# Designing a minibinder against BamE

An exposed beta-strand lined with charged and aromatic residues poses a mixed chemical problem: a binder must fit its backbone, cover nonpolar surface and make up for the water stripped from polar groups. The site studied here, on the outer membrane protein assembly factor BamE from Acidobacteriota, combined such a strand with loops rich in lysine and arginine.

Target sequence: MRVLLSLFVFWFLATGGLAQKNKSQHQTSTNKRSNQSQTDQRRDVTKQARKPDTESYKIAREGVGIEGIIVGKSTKQDVIKKFGKDYKWIVHRKYSYQMAYPNGLSFYICQSDKKQQIFDIEINPPYKAKTSRGVILNKSTVEDVYKIYGKPSGSASSESLEYKGVNFSYTKRGKDKVITTIDIVERQGLRQCEVRK

Starting binder, 85 residues: MKYRMVLEFRRESGGGSSPTRITVEVTESEKEKVRSVQDETPEDVEDVFEMLASIFERQGIPIKFDPDEEYDLVFVSARPLKEEE

Here is the predicted structure of the unmutated complex.
Amino acid sequence: MRVLLSLFVFWFLATGGLAQKNKSQHQTSTNKRSNQSQTDQRRDVTKQARKPDTESYKIAREGVGIEGIIVGKSTKQDVIKKFGKDYKWIVHRKYSYQMAYPNGLSFYICQSDKKQQIFDIEINPPYKAKTSRGVILNKSTVEDVYKIYGKPSGSASSESLEYKGVNFSYTKRGKDKVITTIDIVERQGLRQCEVRK
Amino acid sequence: MKYRMVLEFRRESGGGSSPTRITVEVTESEKEKVRSVQDETPEDVEDVFEMLASIFERQGIPIKFDPDEEYDLVFVSARPLKEEE
């Protein structure tokens, strides 16, 4: 059973980044050039250090975790200690619970696991993350994943890209297949939760 | 005492992205049983879904549980219907 829970992306993507309509066009006698008179910057010591787009992204480490939460080791309580109690607790009937945070992180727990260890960290927008090997959530494409990780180990008909310790899901945006979900899983693969009796 | 309980409920395989909000009238015992799965209790989740199926049937909610299907449940709230009595 492929429990790639990329379908749960629905739960959060319903907030969708609705494009805001701009009424005024990019036009104008005003140049797009930096305003030279003020842009001397004067070497003003600005507290606004601008980071490159992805340097502030959190690192999702294949087979390990993100932000100190470690698959196969960290528990529900560790997640609460790190991120607080503002999560939606989703009860999946058969196999798992999901802690879903508004920031785009979700943490999965087998119902049968009395230690409540996290076995899957699902990372969705708007969270800003990239994998240790450089796949960037909501920016990288399936082609980038192939270049970085090679041939996936999953079924050719699967809509998920499965690798040791990490799985990817994508959404079509025009002609591009953009990675919109990163799942950090244990290196042996996504845990198969026992069914409760 | 009776409670007005609000749930979010979704069939996982449905492809639809929107959970359905469902409001039911429940006893205190029924409310506590649904709540128990929210707080790490070892309550049998299948017993909760079986009880919900009974509640839905009793209250005319047209949801029939398929034993081979996966469902998502979120407890949203529960409020007493008559606190002054």
């Amino acid at each position: 059973m492929r429990v790639l829970l990329s379908l749960f992306v629905f739960w959060f993507l319903a907030t969708g980044g609705l494009a805001q309509k701009n009424k005024s066009q990019h036009q104008t006698s005003t140049n797009k050039r930096s305003n030279q008179s003020q842009t001397d910057q004067r070497r003003d010591v600005t507290k606004q250090a601008r980071k490159p787009d992805t340097e502030s992204y959190k690192i999702a480490r294949e087979g390990v975790g993100i932000e100190g939460i470690i698959v196969g080791k960290s528990t529900k309580q560790d997640v609460i200690k790190k991120f607080g109690k503002d999560y939606k607790w989703i009860v999946h009937r058969k196999y798992s619970y999901q802690m879903a945070y508004p920031n785009g992180l979700s943490f999965y727990i087998c119902q049968s696991d009395k230690k409540q260890q996290i076995f899957d960290i699902e990372i969705n927008p708007p969270y800003k993350a990239k994998t240790s090997r450089g796949v960037i959530l909501n920016k990288s494409t399936v082609e980038d994943v192939y270049k970085i990780y090679g041939k996936p180990s999953g079924s050719a008909s699967s809509e998920s890209l499965e690798y040791k310790g990490v799985n990817f899901s994508y959404t079509k945006r025009g002609k591009d297949k953009v990675i919109t979900t990163i799942d950090i899983v244990e290196r042996q693969g996504l845990r198969q939760c026992e069914v409760r009796k | 005492m009776k409670y007005r309980m609000v749930l979010e409920f979704r069939r996982e395989s449905g492809g639809g992205s929107s959970p359905t909000r469902i409001t039911v009238e429940v006893t205190e015992s029924e409310k506590e049983k649904v709540r128990s799965v929210q707080d790490e209790t070892p309550e049998d989740v299948e017993d909760v879904f079986e009880m919900l199926a009974s509640i839905f049937e009793r209250q005319g909610i047209p949801i029939k549980f398929d034993p081979d299907e996966e469902y998502d449940l979120v407890f949203v709230s529960a409020r007493p219907l008559k606190e002054e009595e």

Every structure and outcome here came from a computed prediction of the interface, not from measurement.

In the starting model, binder Y71 and L73, on the third strand, formed backbone hydrogen bonds with target R93 and V91. Binder E8, E40 and E46 made salt bridges to target K88, K76 and R93, respectively. Each step altered the current lead, the best design up to that point, and was judged against it. All changes were in the binder.

Step 1. With P19R/E69D, the modelled interface deteriorated sharply. Both positions lay in loops: P19 had rested on target W11, while E69 had only grazed target R93 and K94. The variant could not be placed reliably. Losing a rigid proline against an aromatic ring may have mattered, but the two changes were not separated.

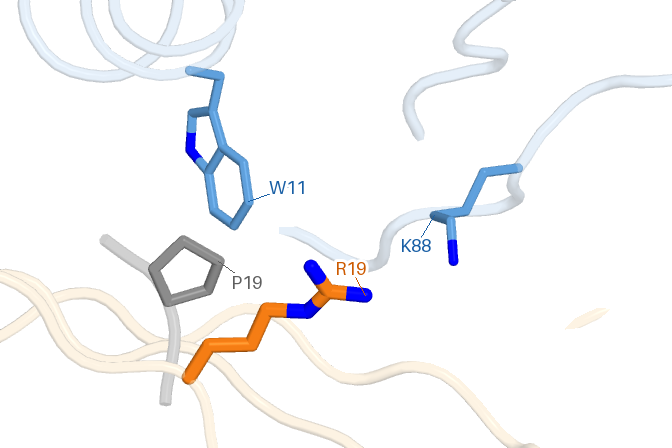
P19R is shown near target W11 and K88, with the old side chain gray, the new one orange and target residues blue. These views use one predicted model apiece and draw its polar contacts as dashes; the description keeps to bonds found in a majority of the models.

Step 2. S17L/F49Q was predicted to be very harmful. Loop residue S17 had made no lasting contact, whereas F49, in the second helix, had lain against target R93. No dependable binding arrangement emerged. An aromatic face suits arginine's flat, charged end, so its removal was a plausible cause, although the new leucine could have contributed.

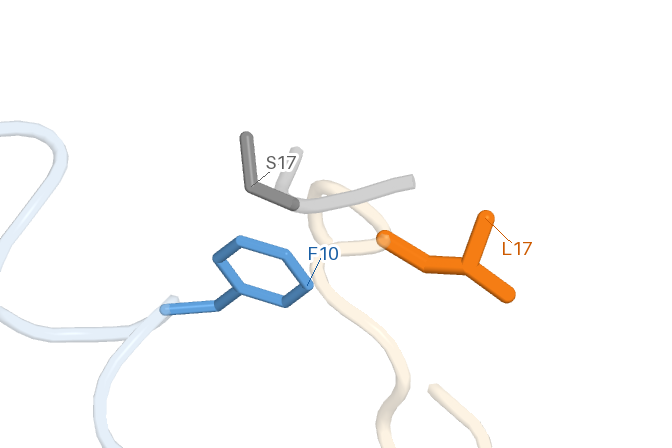
S17L is overlaid on the earlier pose beside target F10.

Step 3. D72A improved the modelled interface and was carried forward. On the third strand, the aspartate had touched target W11 and I90 and hydrogen-bonded to target H92. Alanine retained only the W11 contact, while binder E69 gained a backbone hydrogen bond to target R93. Holding a charge beside nonpolar residues may have cost more than the aspartate's hydrogen bond repaid.

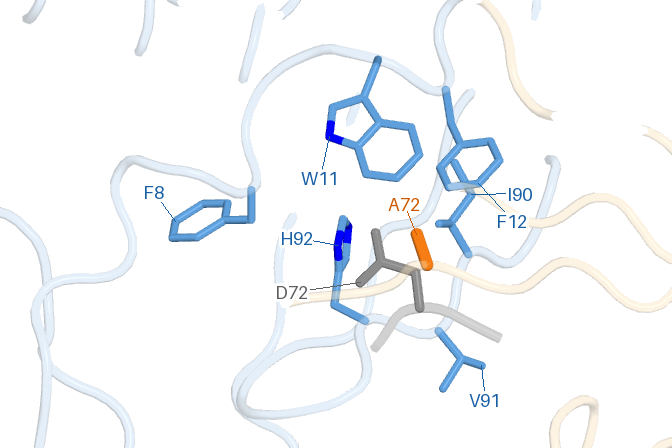
D72A is shown with target W11, I90 and H92.

Step 4. T41P was predicted to be helpful and joined the current lead. The loop threonine had lacked a steady partner, but proline settled against target Y97. As the binder shifted, its P67 gained a backbone hydrogen bond to target K94, and its D66 and E69 lost theirs to target R93. Proline may have both stiffened the loop and offered the tyrosine a nonpolar ring.

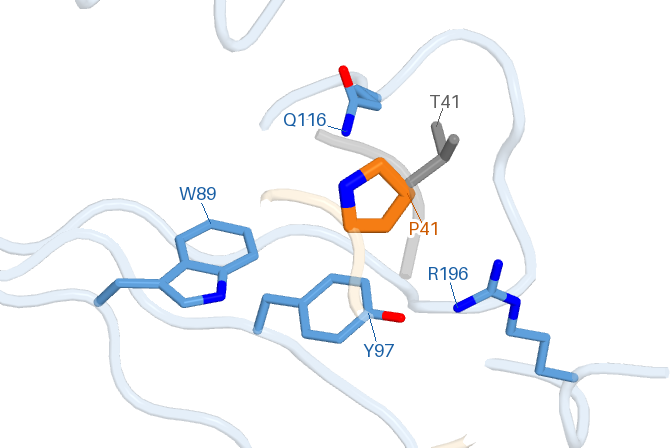
T41P is shown among target W89, Y97, Q116 and R196.

Step 5. After E43S, the modelled interface deteriorated greatly. Neither glutamate nor serine made a steady target contact from this loop position, so the contacts did not explain the result.

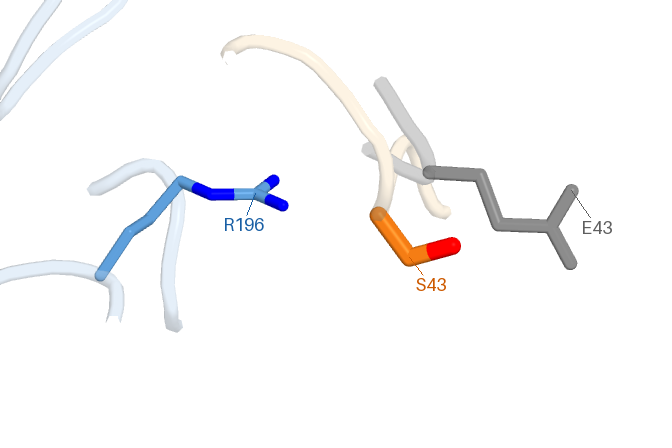
E43S is shown near target R196, with the old binder overlaid on the new pose.

Step 6. Y71N was predicted to do substantial harm. The tyrosine had paired its backbone with target R93 and also leaned against that residue. With asparagine, the binder's placement became uncertain. Asparagine can make the same backbone bond, which suggested that the ring, or tyrosine's greater preference for strands, mattered.

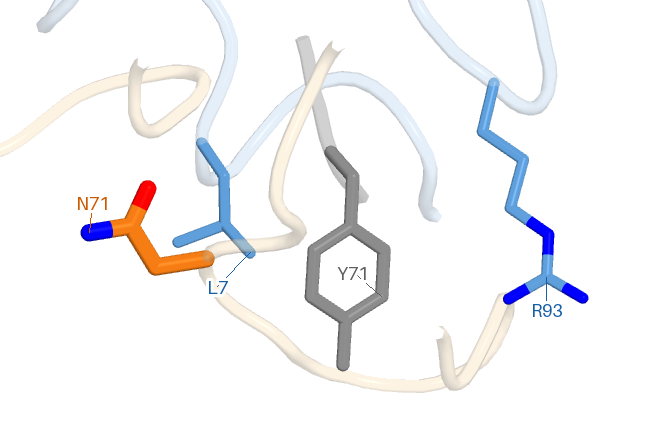
Y71N is overlaid on the earlier pose with target L7 and R93.

Step 7. E40L caused a large deterioration in the modelled interface. This loop glutamate had nestled among target K76, Y87 and W89, forming a salt bridge to the lysine and a hydrogen bond to the tyrosine. Leucine's side chain could supply neither bond, which may explain why no convincing complex was found.

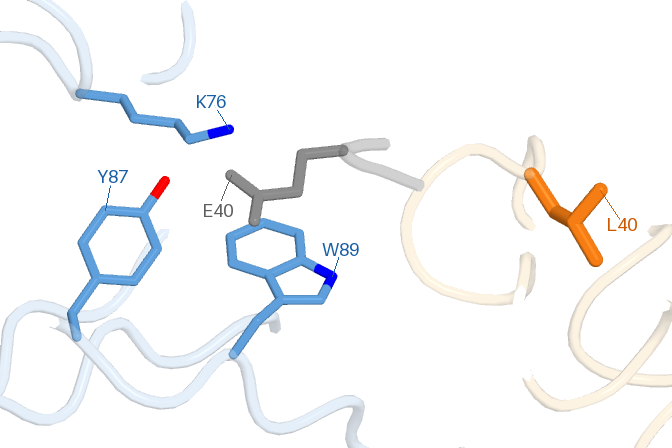
E40L is overlaid on the earlier pose with target K76, Y87 and W89.

Step 8. The change A72K was strongly harmful in the prediction. In the current lead, alanine had touched target H92; lysine reached target I90 as well. The binder moved, bringing its P41 against target W89 but breaking the salt bridge from its E40 to target K76. Together with step 3, this suggested that position 72 disfavored charge of either sign.

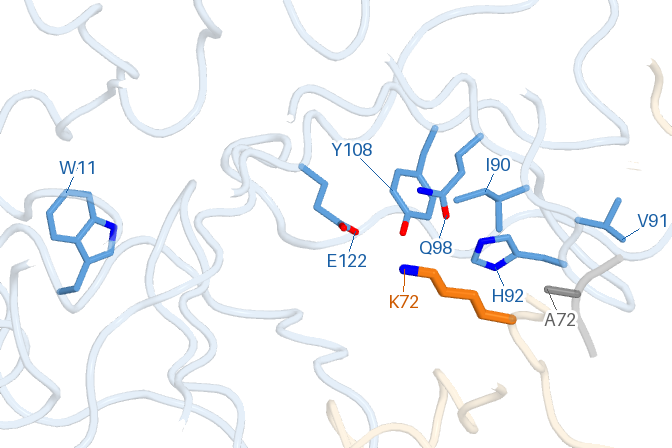
A72K is shown with target W11, I90, V91 and H92.

Step 9. With Q38D/F49W, the modelled interface improved, and both changes were kept. In the first helix, Q38 had only brushed target W89. Aspartate sat against target W89 and Y87, hydrogen-bonded to Y87, and made a salt bridge and a backbone hydrogen bond with target K76. Tryptophan at 49 kept phenylalanine's contact with target R93 and extended to target V91. In the shifted complex, binder E40 released K76, binder E43 formed a salt bridge to target K114, and binder V37 exchanged its backbone bond to W89 for contact with target Y97. The new acid, the broader ring or both could have produced the gain.

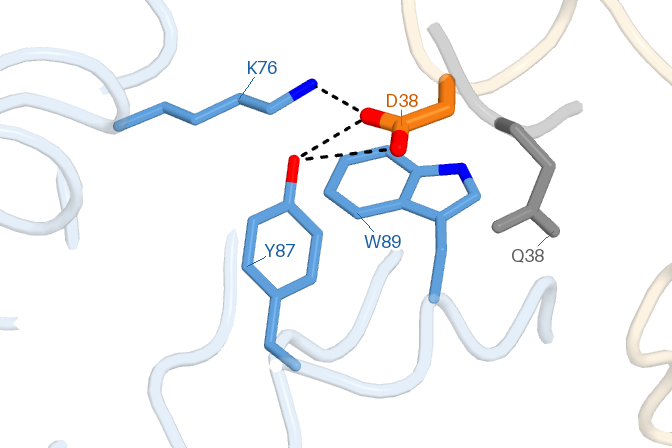
Q38D is shown with target K76, Y87 and W89, with the old binder overlaid on the new pose.

Step 10. V74L made the modelled interface deteriorate severely. Valine, on the third strand, had rested on target I90, and the leucine variant had no reliable placement. Leucine is longer and lacks the beta-branching that favors strands, so it may have disturbed the fit or the strand itself.

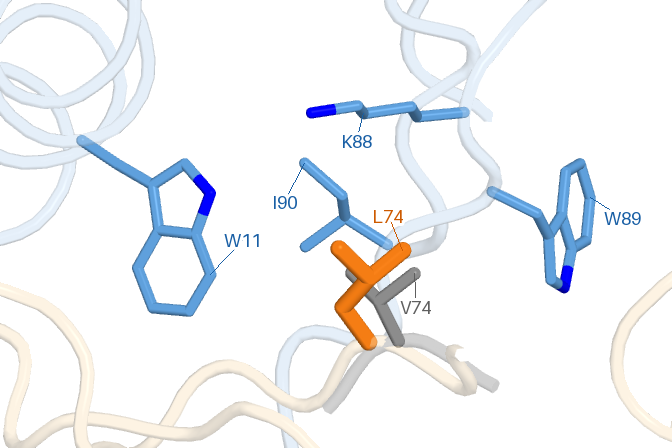
V74L is shown with target W11, K88, W89 and I90.

Step 11. D38L/E70V was predicted to be highly harmful. D38 had engaged target K76, Y87 and W89, and loop residue E70 had lain along target K94. With both acids replaced by hydrocarbon, the complex was poorly defined. Lost charge pairing was a likely reason, though neither change could be blamed alone.

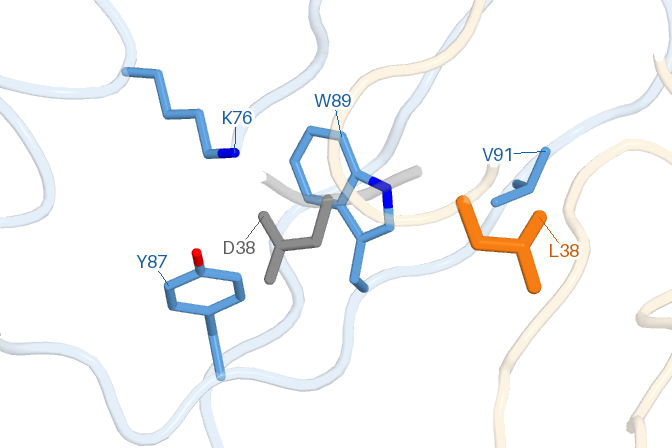
D38L is overlaid on the earlier pose with target K76, Y87, W89 and V91.

Step 12. Under E46Y/F65Y, the modelled interface deteriorated markedly. Both residues had met target R93, E46 through a salt bridge from the second helix and F65 through packing from a loop. The variant's position was unresolved. Removing the arginine's countercharge offered one explanation, and adding a hydroxyl at 65 another.

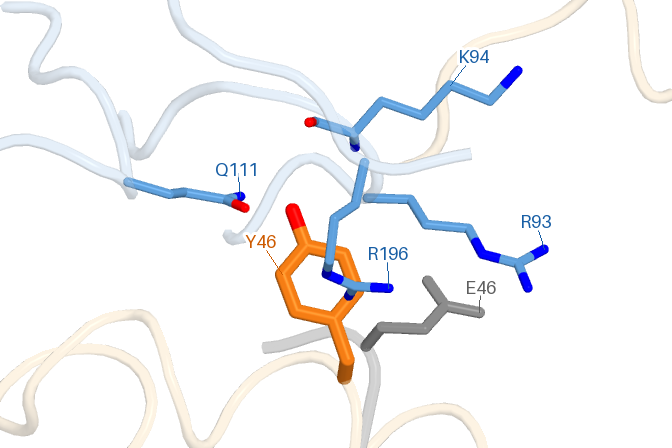
E46Y is overlaid on the earlier pose with target R93, K94, Q111 and R196.

Step 13. For F75I, the predicted harm was large. This third-strand phenylalanine had no steady target contact, yet its replacement left the binder without a trustworthy placement. The contacts gave no explanation; the ring may have supported the binder's own fold.

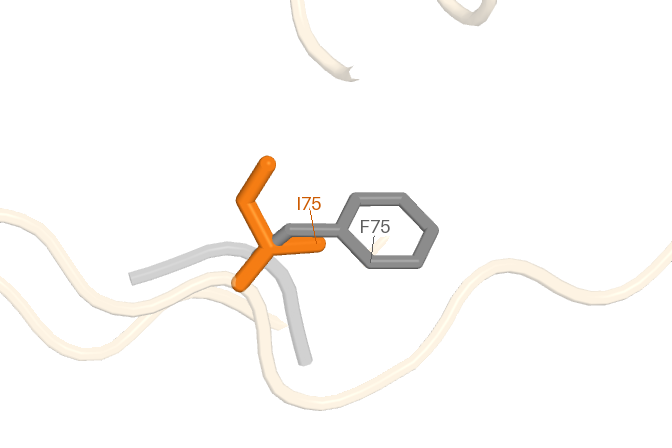
F75I is shown with no target residue close enough to draw.

Step 14. E70W led to a steep deterioration of the modelled interface. Tryptophan kept glutamate's contact with target K94 and added target Y95, while binder D66 regained a backbone hydrogen bond to target R93. These gains did not account for the outcome. Perhaps a negative charge near the basic target loop was worth more than extra packing.

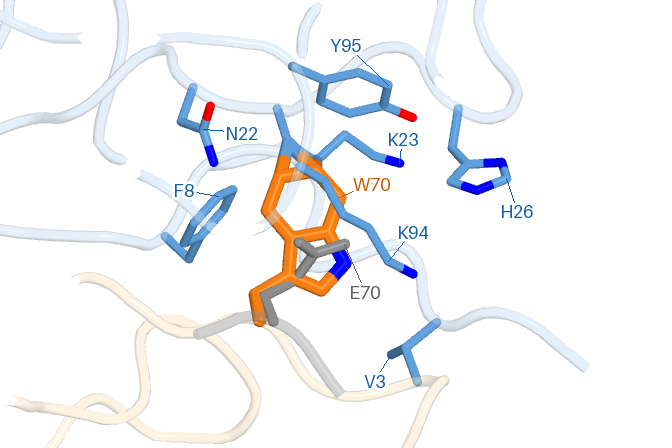
E70W is shown with target residues including K94 and Y95.

Step 15. E70Y/Y71D was predicted to be severely harmful. It removed both the acid beside target K94 and the ring against target R93, and no clear binding mode remained. This agreed with steps 6 and 14, suggesting that acid and ring could not simply trade places.

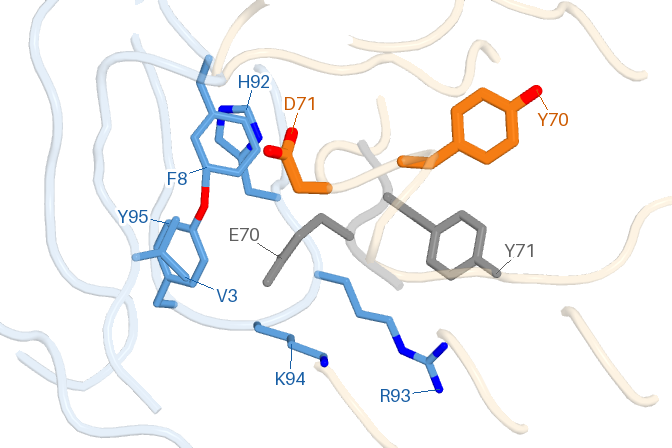
E70Y/Y71D is overlaid on the earlier pose with target H92, R93, K94 and Y95.

Step 16. Following P19H/D38M, the modelled interface deteriorated heavily. P19 had lain on target W11, and D38 had made polar bonds to target K76 and Y87. The variant could not be positioned with confidence. Methionine, like leucine in step 11, could not form the salt bridge, but a second change again clouded the cause.

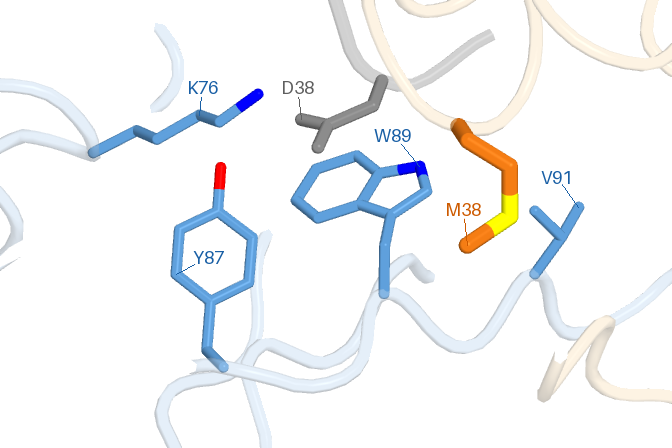
D38M is overlaid on the earlier pose with target K76, Y87, W89 and V91.

Step 17. Y71W/A72M was predicted to be harmless but brought no clear gain, so the current lead stood. Tryptophan preserved tyrosine's backbone bond and packing with target R93. Methionine touched target I90 and H92, whereas alanine had touched target W11, and the binder shifted, its L73 now packing against target V91. At least in combination, another aromatic at 71 and a long, uncharged residue at 72 seemed tolerable.

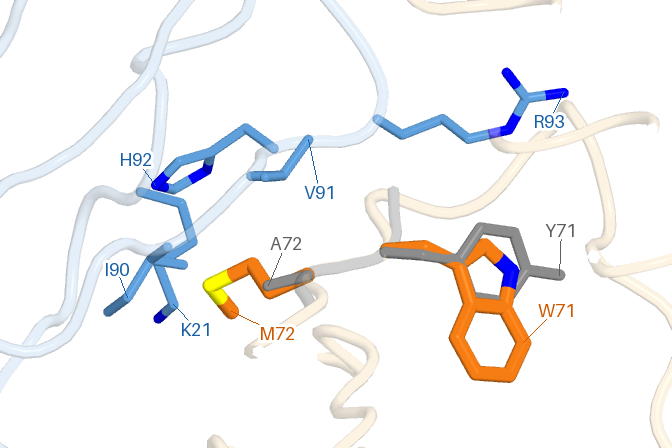
Y71W/A72M is shown with target I90, V91, H92 and R93, with the old binder overlaid on the new pose.

Step 18. D44T/F65H was very harmful to the modelled interface. These loop residues had rested against target R196 and R93, respectively, and the variant's placement was uncertain. Losing an acid near one arginine, or putting a smaller, more polar ring beside the other, could have been responsible.

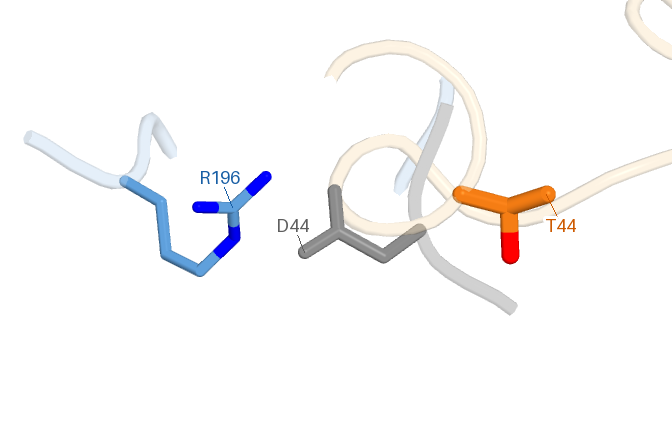
D44T is overlaid on the earlier pose beside target R196.

The best design was the one reached in step 9. It carried Q38D/T41P/F49W/D72A, and its modelled interface was confidently placed and greatly improved over the start.

Final binder: MKYRMVLEFRRESGGGSSPTRITVEVTESEKEKVRSVDDEPPEDVEDVWEMLASIFERQGIPIKFDPDEEYALVFVSARPLKEEE

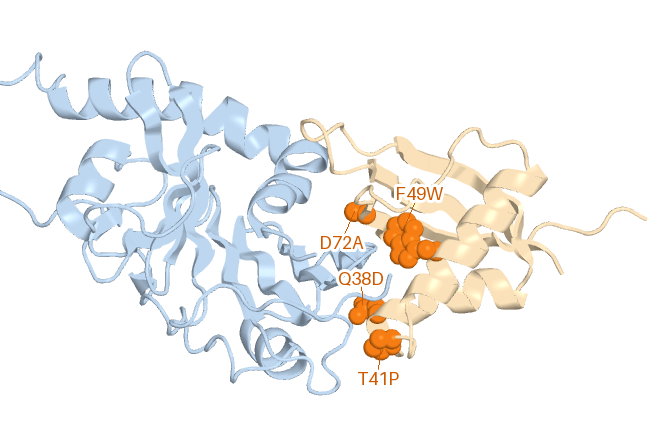
The final complex is shown with the target pale blue, the binder pale orange and the changed side chains as orange spheres.

The predictions favored a binder that paired the backbone of its positions 71 and 73 with target R93 and V91. Along that strand, they preferred an aromatic at 71, an uncharged residue such as alanine at 72, and valine at 74. Binder E46, W49 and F65 helped surround target R93 with a countercharge and aromatic rings, while binder prolines 19 and 41 lay on target W11 and Y97. Acids suited the basic surroundings: binder D38 met target K76 and Y87, and binder E8, E43, D44 and E70 met target K88, K114, R196 and K94, respectively. Support for positions 19, 38, 44, 46, 49 and 65 came only from paired changes, and 8 and 73 were never varied.

The predictions argued against removing those tested acids, placing a charge at 72, or replacing the rings around target R93 with smaller polar groups. They also favored keeping binder V74 and F75, where even hydrophobic replacements did large harm to the modelled interface.